An antibody Fv against MlaB

The starting design is an antibody Fv that lays its long VH CDR3 across a largely helical face of MlaB, the anti-anti-sigma factor of the ABC phospholipid uptake system from Shewanellaceae. All structures and binding outcomes here come from computation, and none has been measured.

Target: MASFNEHANQCNLSGRLSATEVKSLWSQRTQILSSDIQQLNLSRLEFADSAGVAFLLELLAIQRTLNPNFKLVAPAAQLEKLIALYDLEKFFESKGDA

Starting design: VH: QVQLQESGPGLVKPSETLSLTCTVSGGSMNDKLYAWGWIRQPPGKGLEWIGSISYRGSTSYNPSLKSRVTISVDTSKNQFSLKMNSMTAADTAVYYCARVNGRVKDYSLVLVPNLIAYWGQGTLVTVSS VL: QSALTQPPSVSGAPGQRVAISCTGSSAYISPDNPVHWYQQLPRTAPKLLIYGNSRRPSGVPDRFSGSQSGTSASLVITGLQPEDEADYFCQSTDKNTDAVVFGTGTKVTVL

Modelled complex:
């Protein structure tokens, strides 16, 4: 399952984000992140498939409507492989960027 | 922040081609999440979508206008443009340029136009002899 | 006919509640196809007022709210103020053509 944990202007996403989780979350996608969240940290997301990646892009699009600096940060190794496969690296930032 | 400014003639003769340019400032046009669009509004009437172009040149047009419309982008100048052929009096309107936010279509990696958070001021184009 | 239909006008006294409907087919409005709302003050560009059915951008008062059910969406203004007198447009994306579509527009008059 996927878990979203907000603290201040950050949210940590943990668990799994597959087609199963995405189907259950999709209709509420505009309400998952509080409007003031500036980063979604992906370091604890253990698994995503193509539907999971699509959902992350959708959250990015929603949040950037008025938060132009919103970032998807720190993808774990499994997600990094999908990001590279789909040529989506420019939408994600490593944790080491300062 | 991102700002958009329309430029071009305010008067066009019937049967001629409208050419408008939108200059983008305060941001890059290279973001895959956004497209660059045109909307018009005849005086006293509603809003009509014309179309949009992505940073890579992929276009999406209003089907009813598609035969007359070309939208193009020049990212090196931070500009995009509208050409509309065969203008008539019915095309008299305020023309807005816009940054169009995309969204994901149907759990896929395909992005489609979604909403418009940033609009230009609009420019009135009158079609008259 | 128009893809998204709105009443041509609604009116209310200051402090009252008004609601604006936006109706279409499932190609335009569904749980997976959100509706956005724009406010247009006289002689100005439209401004995003509500997006994703119900989210308010920063700076939009909480007396504006939105909802979606079935193939309909609604914008509600509570505590109506004189500055709310404007045109309001709903908007979605046609699932078949991917074109943006705007509603027919509603003029709100404050009495």

Numbering is sequential along each chain. Binder residues are marked VH or VL, and unmarked residues are the target's.

From CDR3, VH Val104 rests against Trp26, Ala54, Leu57 and Glu58, with a backbone hydrogen bond to Glu58. VH Tyr107 covers Val22, Lys23 and Trp26, and VH Leu109 meets Val53, Ala54 and Tyr86. To one side, VH Leu33 lies on Leu60, Ala61 and Phe91. To the other, VL Asp32 and VL Arg55 hold the target loop around Arg29 and Thr30.

The first trial changes VH serine 108 to asparagine, and predicted binding falls far behind the starting design's. This CDR3 serine only grazes Ala54, yet the variant has no reliable placement on the target. Perhaps the loop needs serine here for its own shape.

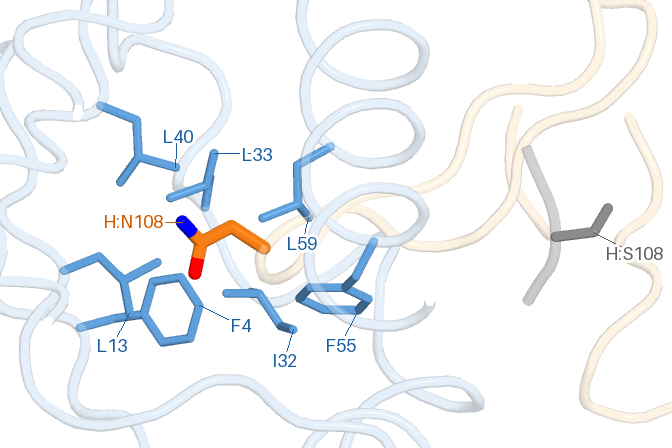
VH serine 108 to asparagine, overlaid on the earlier pose near Phe55 and Leu59, with the old side chain gray, the new one orange and target residues blue. The close-ups each come from a single predicted structure, whose polar contacts are dashed; only those that persist from model to model count as bonds in the text.

Trial 2 changes VL aspartate 32 to phenylalanine, which loosens the modelled grip. In CDR1, the aspartate lies against Trp26 and makes a backbone hydrogen bond to Arg29. The variant's pose is uncertain, but a bulky ring plausibly suits this positively charged edge less than a small acid does.

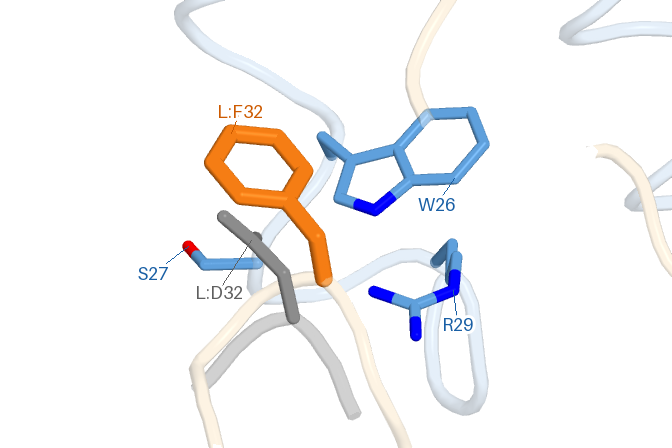
VL aspartate 32 to phenylalanine, with Trp26, Ser27 and Arg29.

If you change VH asparagine 101 to alanine, VH valine 104 to threonine and VL aspartate 32 to glutamine, as trial 3 does, predicted binding drops sharply. No convincing pose emerges. VH Asn101 only brushes Thr65, so I suspect the hydroxyl introduced into the valine's greasy seat, though the changes cannot be separated.

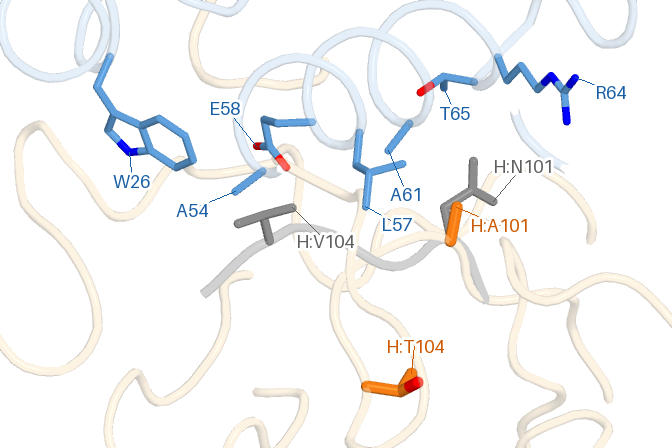
VH valine 104 to threonine and VH asparagine 101 to alanine, overlaid on the earlier pose with Trp26, Leu57, Glu58 and Thr65.

Trial 4 changes VH asparagine 101 to glycine, VH valine 104 to histidine and VL tyrosine 51 to tryptophan, and according to the model this greatly decreases binding. Again the placement is unreliable. Histidine is larger and more polar than valine, and tryptophan may crowd Thr65, where the framework tyrosine rests. Any of the three could be responsible.

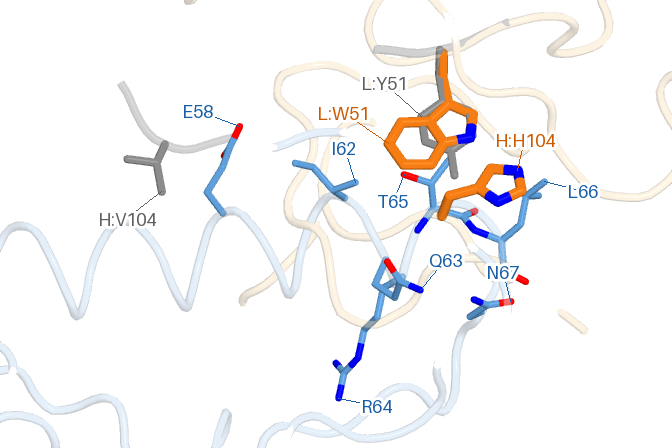
VH valine 104 to histidine and VL tyrosine 51 to tryptophan, overlaid on the earlier pose with Glu58, Ile62 and Thr65.

Trial 5 changes VH lysine 32 to glycine, and predicted binding surpasses the starting design's. The CDR1 lysine leans on Phe91, whereas glycine only skims Lys90 and Phe91, and VH Tyr107 loses touch with Lys23. Thinner contacts do not explain a gain, but removing a positive charge near Lys90 might. This variant becomes the current lead.

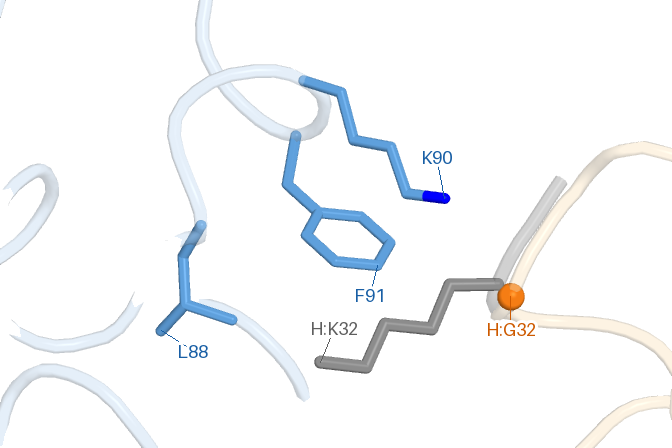
VH lysine 32 to glycine, with Leu88, Lys90 and Phe91.

Trial 6 grafts on VH serine 108 to glycine, VH leucine 115 to glutamate and VL glycine 52 to alanine, greatly loosening the predicted grip. There is no trustworthy pose to read. A charge replaces the leucine against Thr65, a methyl appears close to Thr30, and CDR3 probably becomes floppier; any of these could hurt.

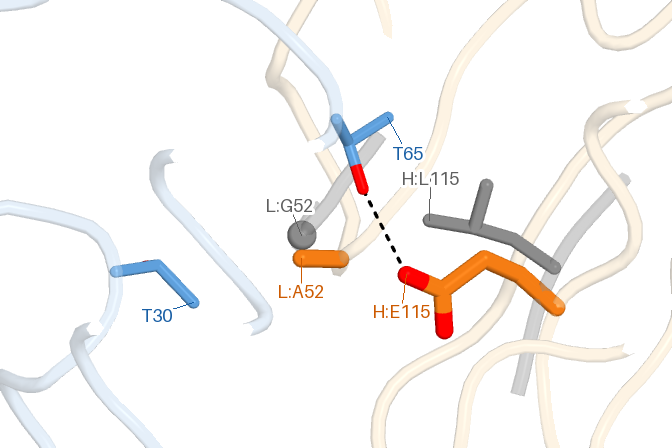
VH leucine 115 to glutamate and VL glycine 52 to alanine, with Thr30 and Thr65.

If you change VH tyrosine 34 to glutamate, as in trial 7, computed binding stays about where it is. The tyrosine just reaches Arg64, and the glutamate finds no lasting partner, although VH Asn30 regains a backbone hydrogen bond to Lys90. An acid near an arginine need not pair with it. The change is not kept.

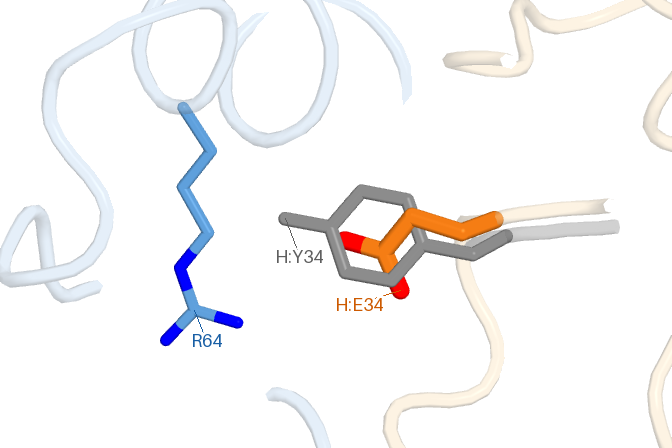
VH tyrosine 34 to glutamate, with Arg64.

In trial 8, VH leucine 33 to tyrosine greatly decreases modelled binding. In the current lead this leucine sits on Ala61, and the variant has no dependable pose. A long ring tipped with a hydroxyl probably fits poorly against that helix.

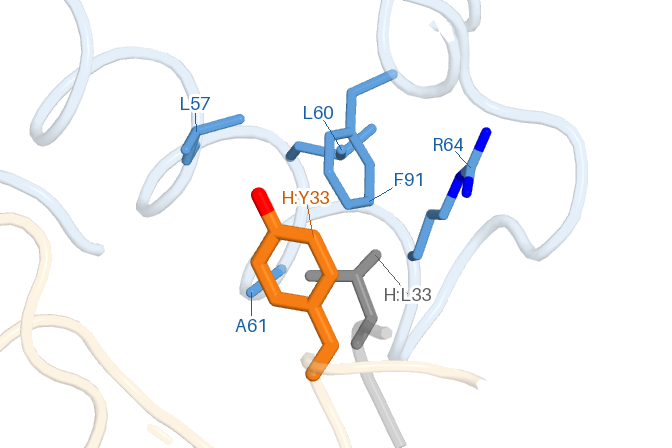
VH leucine 33 to tyrosine, with Leu60, Ala61, Arg64 and Phe91.

Trial 9 changes VH asparagine 114 to aspartate, VH leucine 115 to asparagine and VL serine 30 to glycine, and predicted binding trails the current lead's. Only VH 115 touches the target, and its packing on Thr65 dwindles to a graze. VL Asp32 gains a hydrogen bond to Trp26, but VH Arg56 comes near the like-charged Lys90. The lost packing and that repulsion may both contribute.

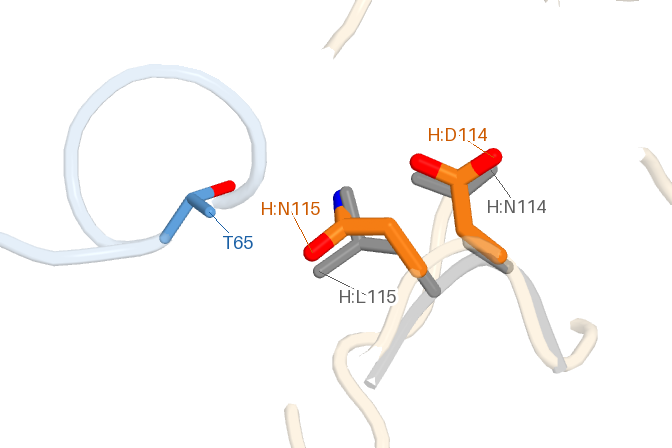
VH leucine 115 to asparagine and VH asparagine 114 to aspartate, with Thr65.

Trial 10 brings in VH arginine 103 to tyrosine, VH tyrosine 107 to glycine and VL aspartate 32 to serine, and the modelled grip is much looser. The Fv finds no clear placement. Any relief from removing a positive charge near Arg29 is probably outweighed by stripping the ring from Val22 and Trp26 while also altering Trp26's VL partner.

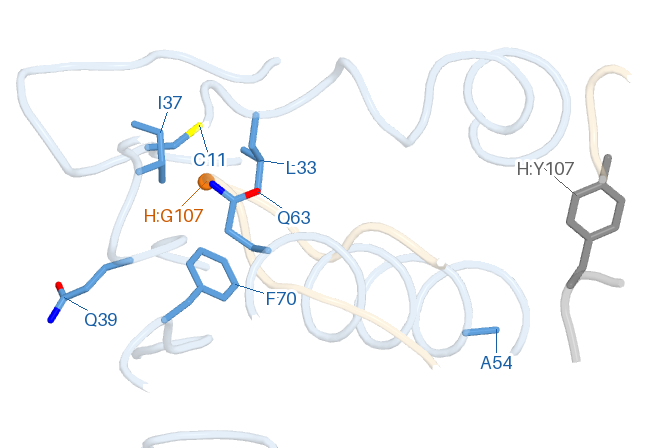
VH tyrosine 107 to glycine, overlaid on the earlier pose, with target residues including Ala54 and Gln63.

If you change VH serine 54 to threonine, VH glycine 102 to leucine and VH aspartate 106 to asparagine, as trial 11 does, predicted binding goes up. The contacts do not say why. VH 54 in CDR2 and VH 106 in CDR3 stay clear of the target, and the leucine grazes Ala61 just as the glycine does. A steadier CDR3 is one possibility. All three pass into the current lead.

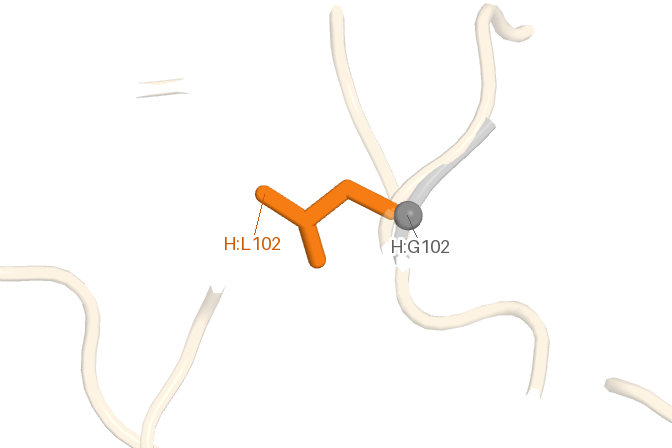
VH glycine 102 to leucine, with no target residue close enough to draw.

Trial 12 changes VH serine 108 to arginine, VH leucine 109 to phenylalanine and VL arginine 55 to leucine, which the model says greatly decreases binding. No credible pose results. Phenylalanine may overfill the leucine's place among Val53, Ala54, Tyr86 and Leu88, and arginine is bulky beside Ala54. In VL CDR2, leucine cannot supply the arginine's hydrogen bond to the Thr30 backbone.

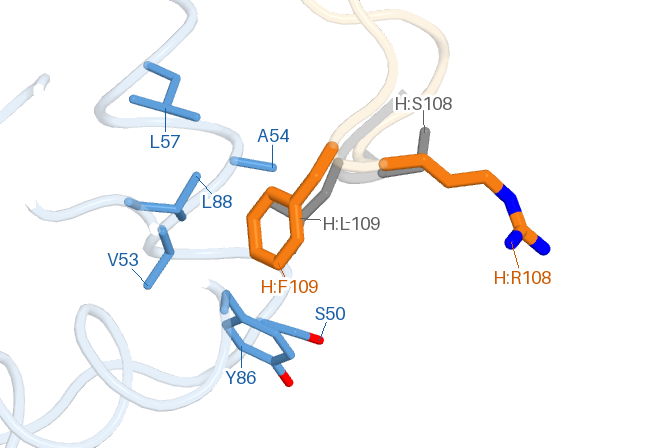
VH leucine 109 to phenylalanine and VH serine 108 to arginine, with Val53, Ala54, Tyr86 and Leu88.

Trial 13 changes VH leucine 115 to phenylalanine, and predicted binding exceeds the current lead's. The ring touches Thr65 more lightly than the leucine, and VL Asp32 loses its backbone bond to Arg29, so the contacts offer no explanation. The ring may instead support the base of CDR3. It is carried forward.

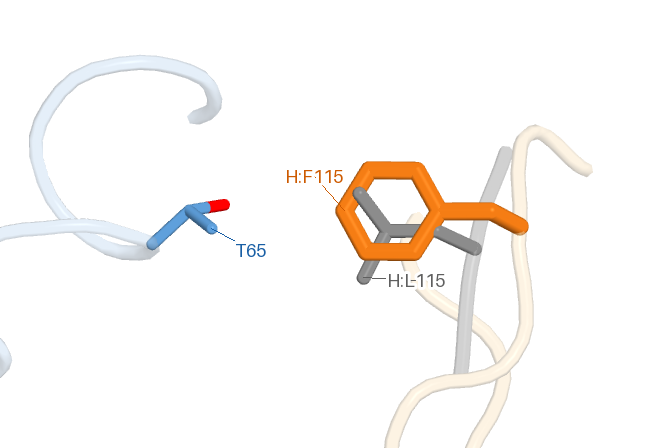
VH leucine 115 to phenylalanine, with Thr65.

Trial 14 changes VH phenylalanine 115 to asparagine, weakening the predicted grip. Both side chains only brush Thr65, but a salt bridge between VH Arg56 and Asp87 disappears. That fits an indirect benefit from nonpolar bulk here, and the phenylalanine stays.

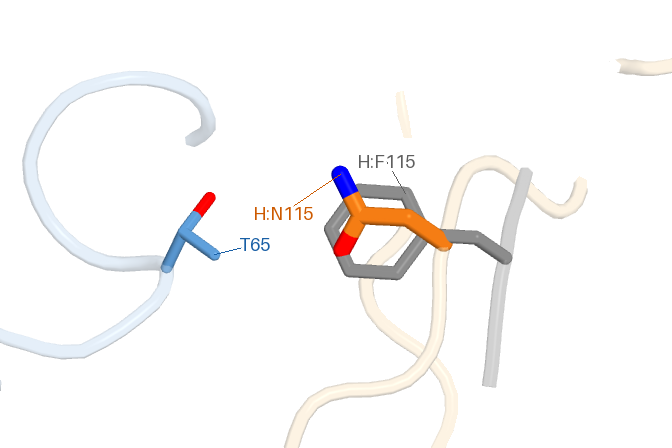
VH phenylalanine 115 to asparagine, with Thr65.

If you change VH leucine 33 to serine, as in trial 15, computed binding plunges. The leucine now contacts Leu60, Ala61, Arg64 and Phe91, while the serine variant has no settled pose. Since tyrosine also fares badly, this patch seems to want a medium-sized nonpolar side chain.

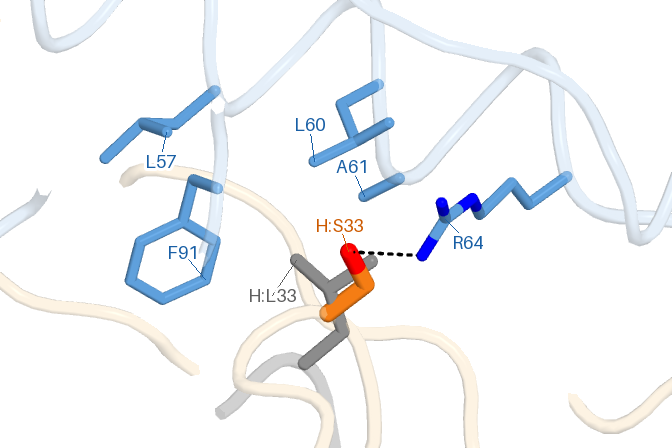
VH leucine 33 to serine, with Leu60, Ala61, Arg64 and Phe91.

Trial 16 changes VH phenylalanine 115 to asparagine, VL proline 34 to aspartate and VL proline 57 to leucine, and according to the model binding increases greatly. Neither proline has a steady target contact, but VL Asp34 forms a salt bridge with Arg29 and VL Leu57 brushes Thr65 and Leu66. VH Asn101 gains a hydrogen bond to Thr65, and VH Arg103 settles against Glu58, though near Arg29. VH Leu33 lets go of Ala61, and the bridge from VH Arg56 to Asp87 is again lost.

Because VH Asn115, still only grazing Thr65, lowers predicted binding on its own, the gain points to the VL pair. The new salt bridge is the likeliest cause, although neither VL change is tested alone. All three changes are kept.

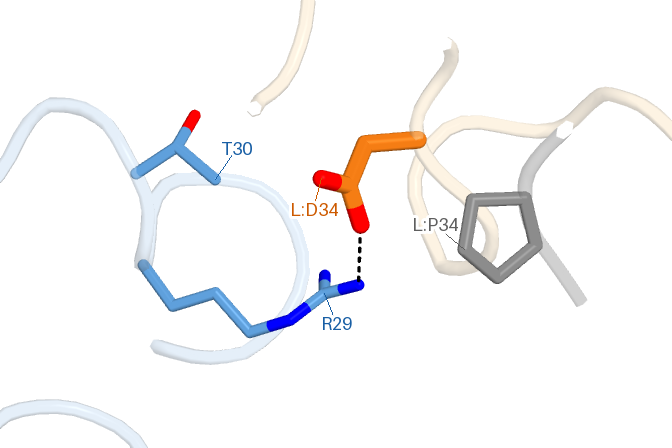
VL proline 34 to aspartate, with Arg29 and Thr30.

This is the best design of the run, with a confidently modelled interface and predicted binding far above the start's. It carries VH Gly32, Thr54, Leu102, Asn106 and Asn115, and VL Asp34 and Leu57.

Final design: VH: QVQLQESGPGLVKPSETLSLTCTVSGGSMNDGLYAWGWIRQPPGKGLEWIGSITYRGSTSYNPSLKSRVTISVDTSKNQFSLKMNSMTAADTAVYYCARVNLRVKNYSLVLVPNNIAYWGQGTLVTVSS VL: QSALTQPPSVSGAPGQRVAISCTGSSAYISPDNDVHWYQQLPRTAPKLLIYGNSRRLSGVPDRFSGSQSGTSASLVITGLQPEDEADYFCQSTDKNTDAVVFGTGTKVTVL

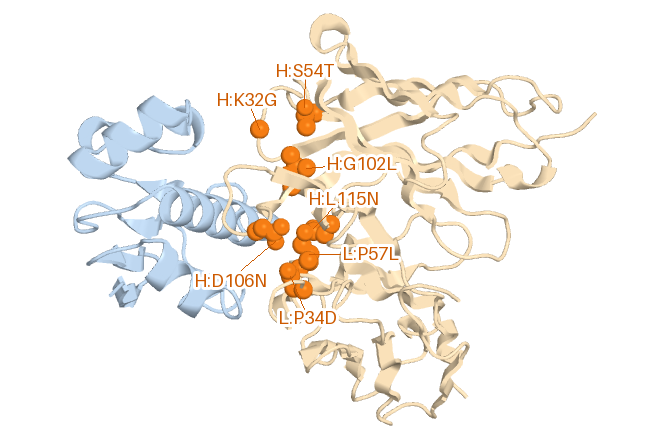
The final complex, with the target pale blue, the binder pale orange and side chains that differ from the start as orange spheres.

For this target, the predictions favor keeping a closely fitted hydrophobic core: VH Leu33 on Leu60 and Phe91, VH Val104 between Trp26 and Leu57, VH Tyr107 over Val22 and Trp26, and VH Leu109 by Val53 and Tyr86. Only VH Leu33 is tested singly, so the evidence is firmest there. Around the core, they favor acids at VL 32 and VL 34 near Arg29, VL Arg55 bonding to the target loop's backbone, VH Arg103 paired with Glu58, and VL Tyr51 on Ile62, Thr65 and Leu66.

They favor glycine over lysine at VH 32 and, in single changes, phenylalanine at VH 115, which remains untested alongside the new VL pair. They argue against resizing the core side chains or making them polar, putting a ring at VL 32, or replacing VH Ser108, however slight its contact looks.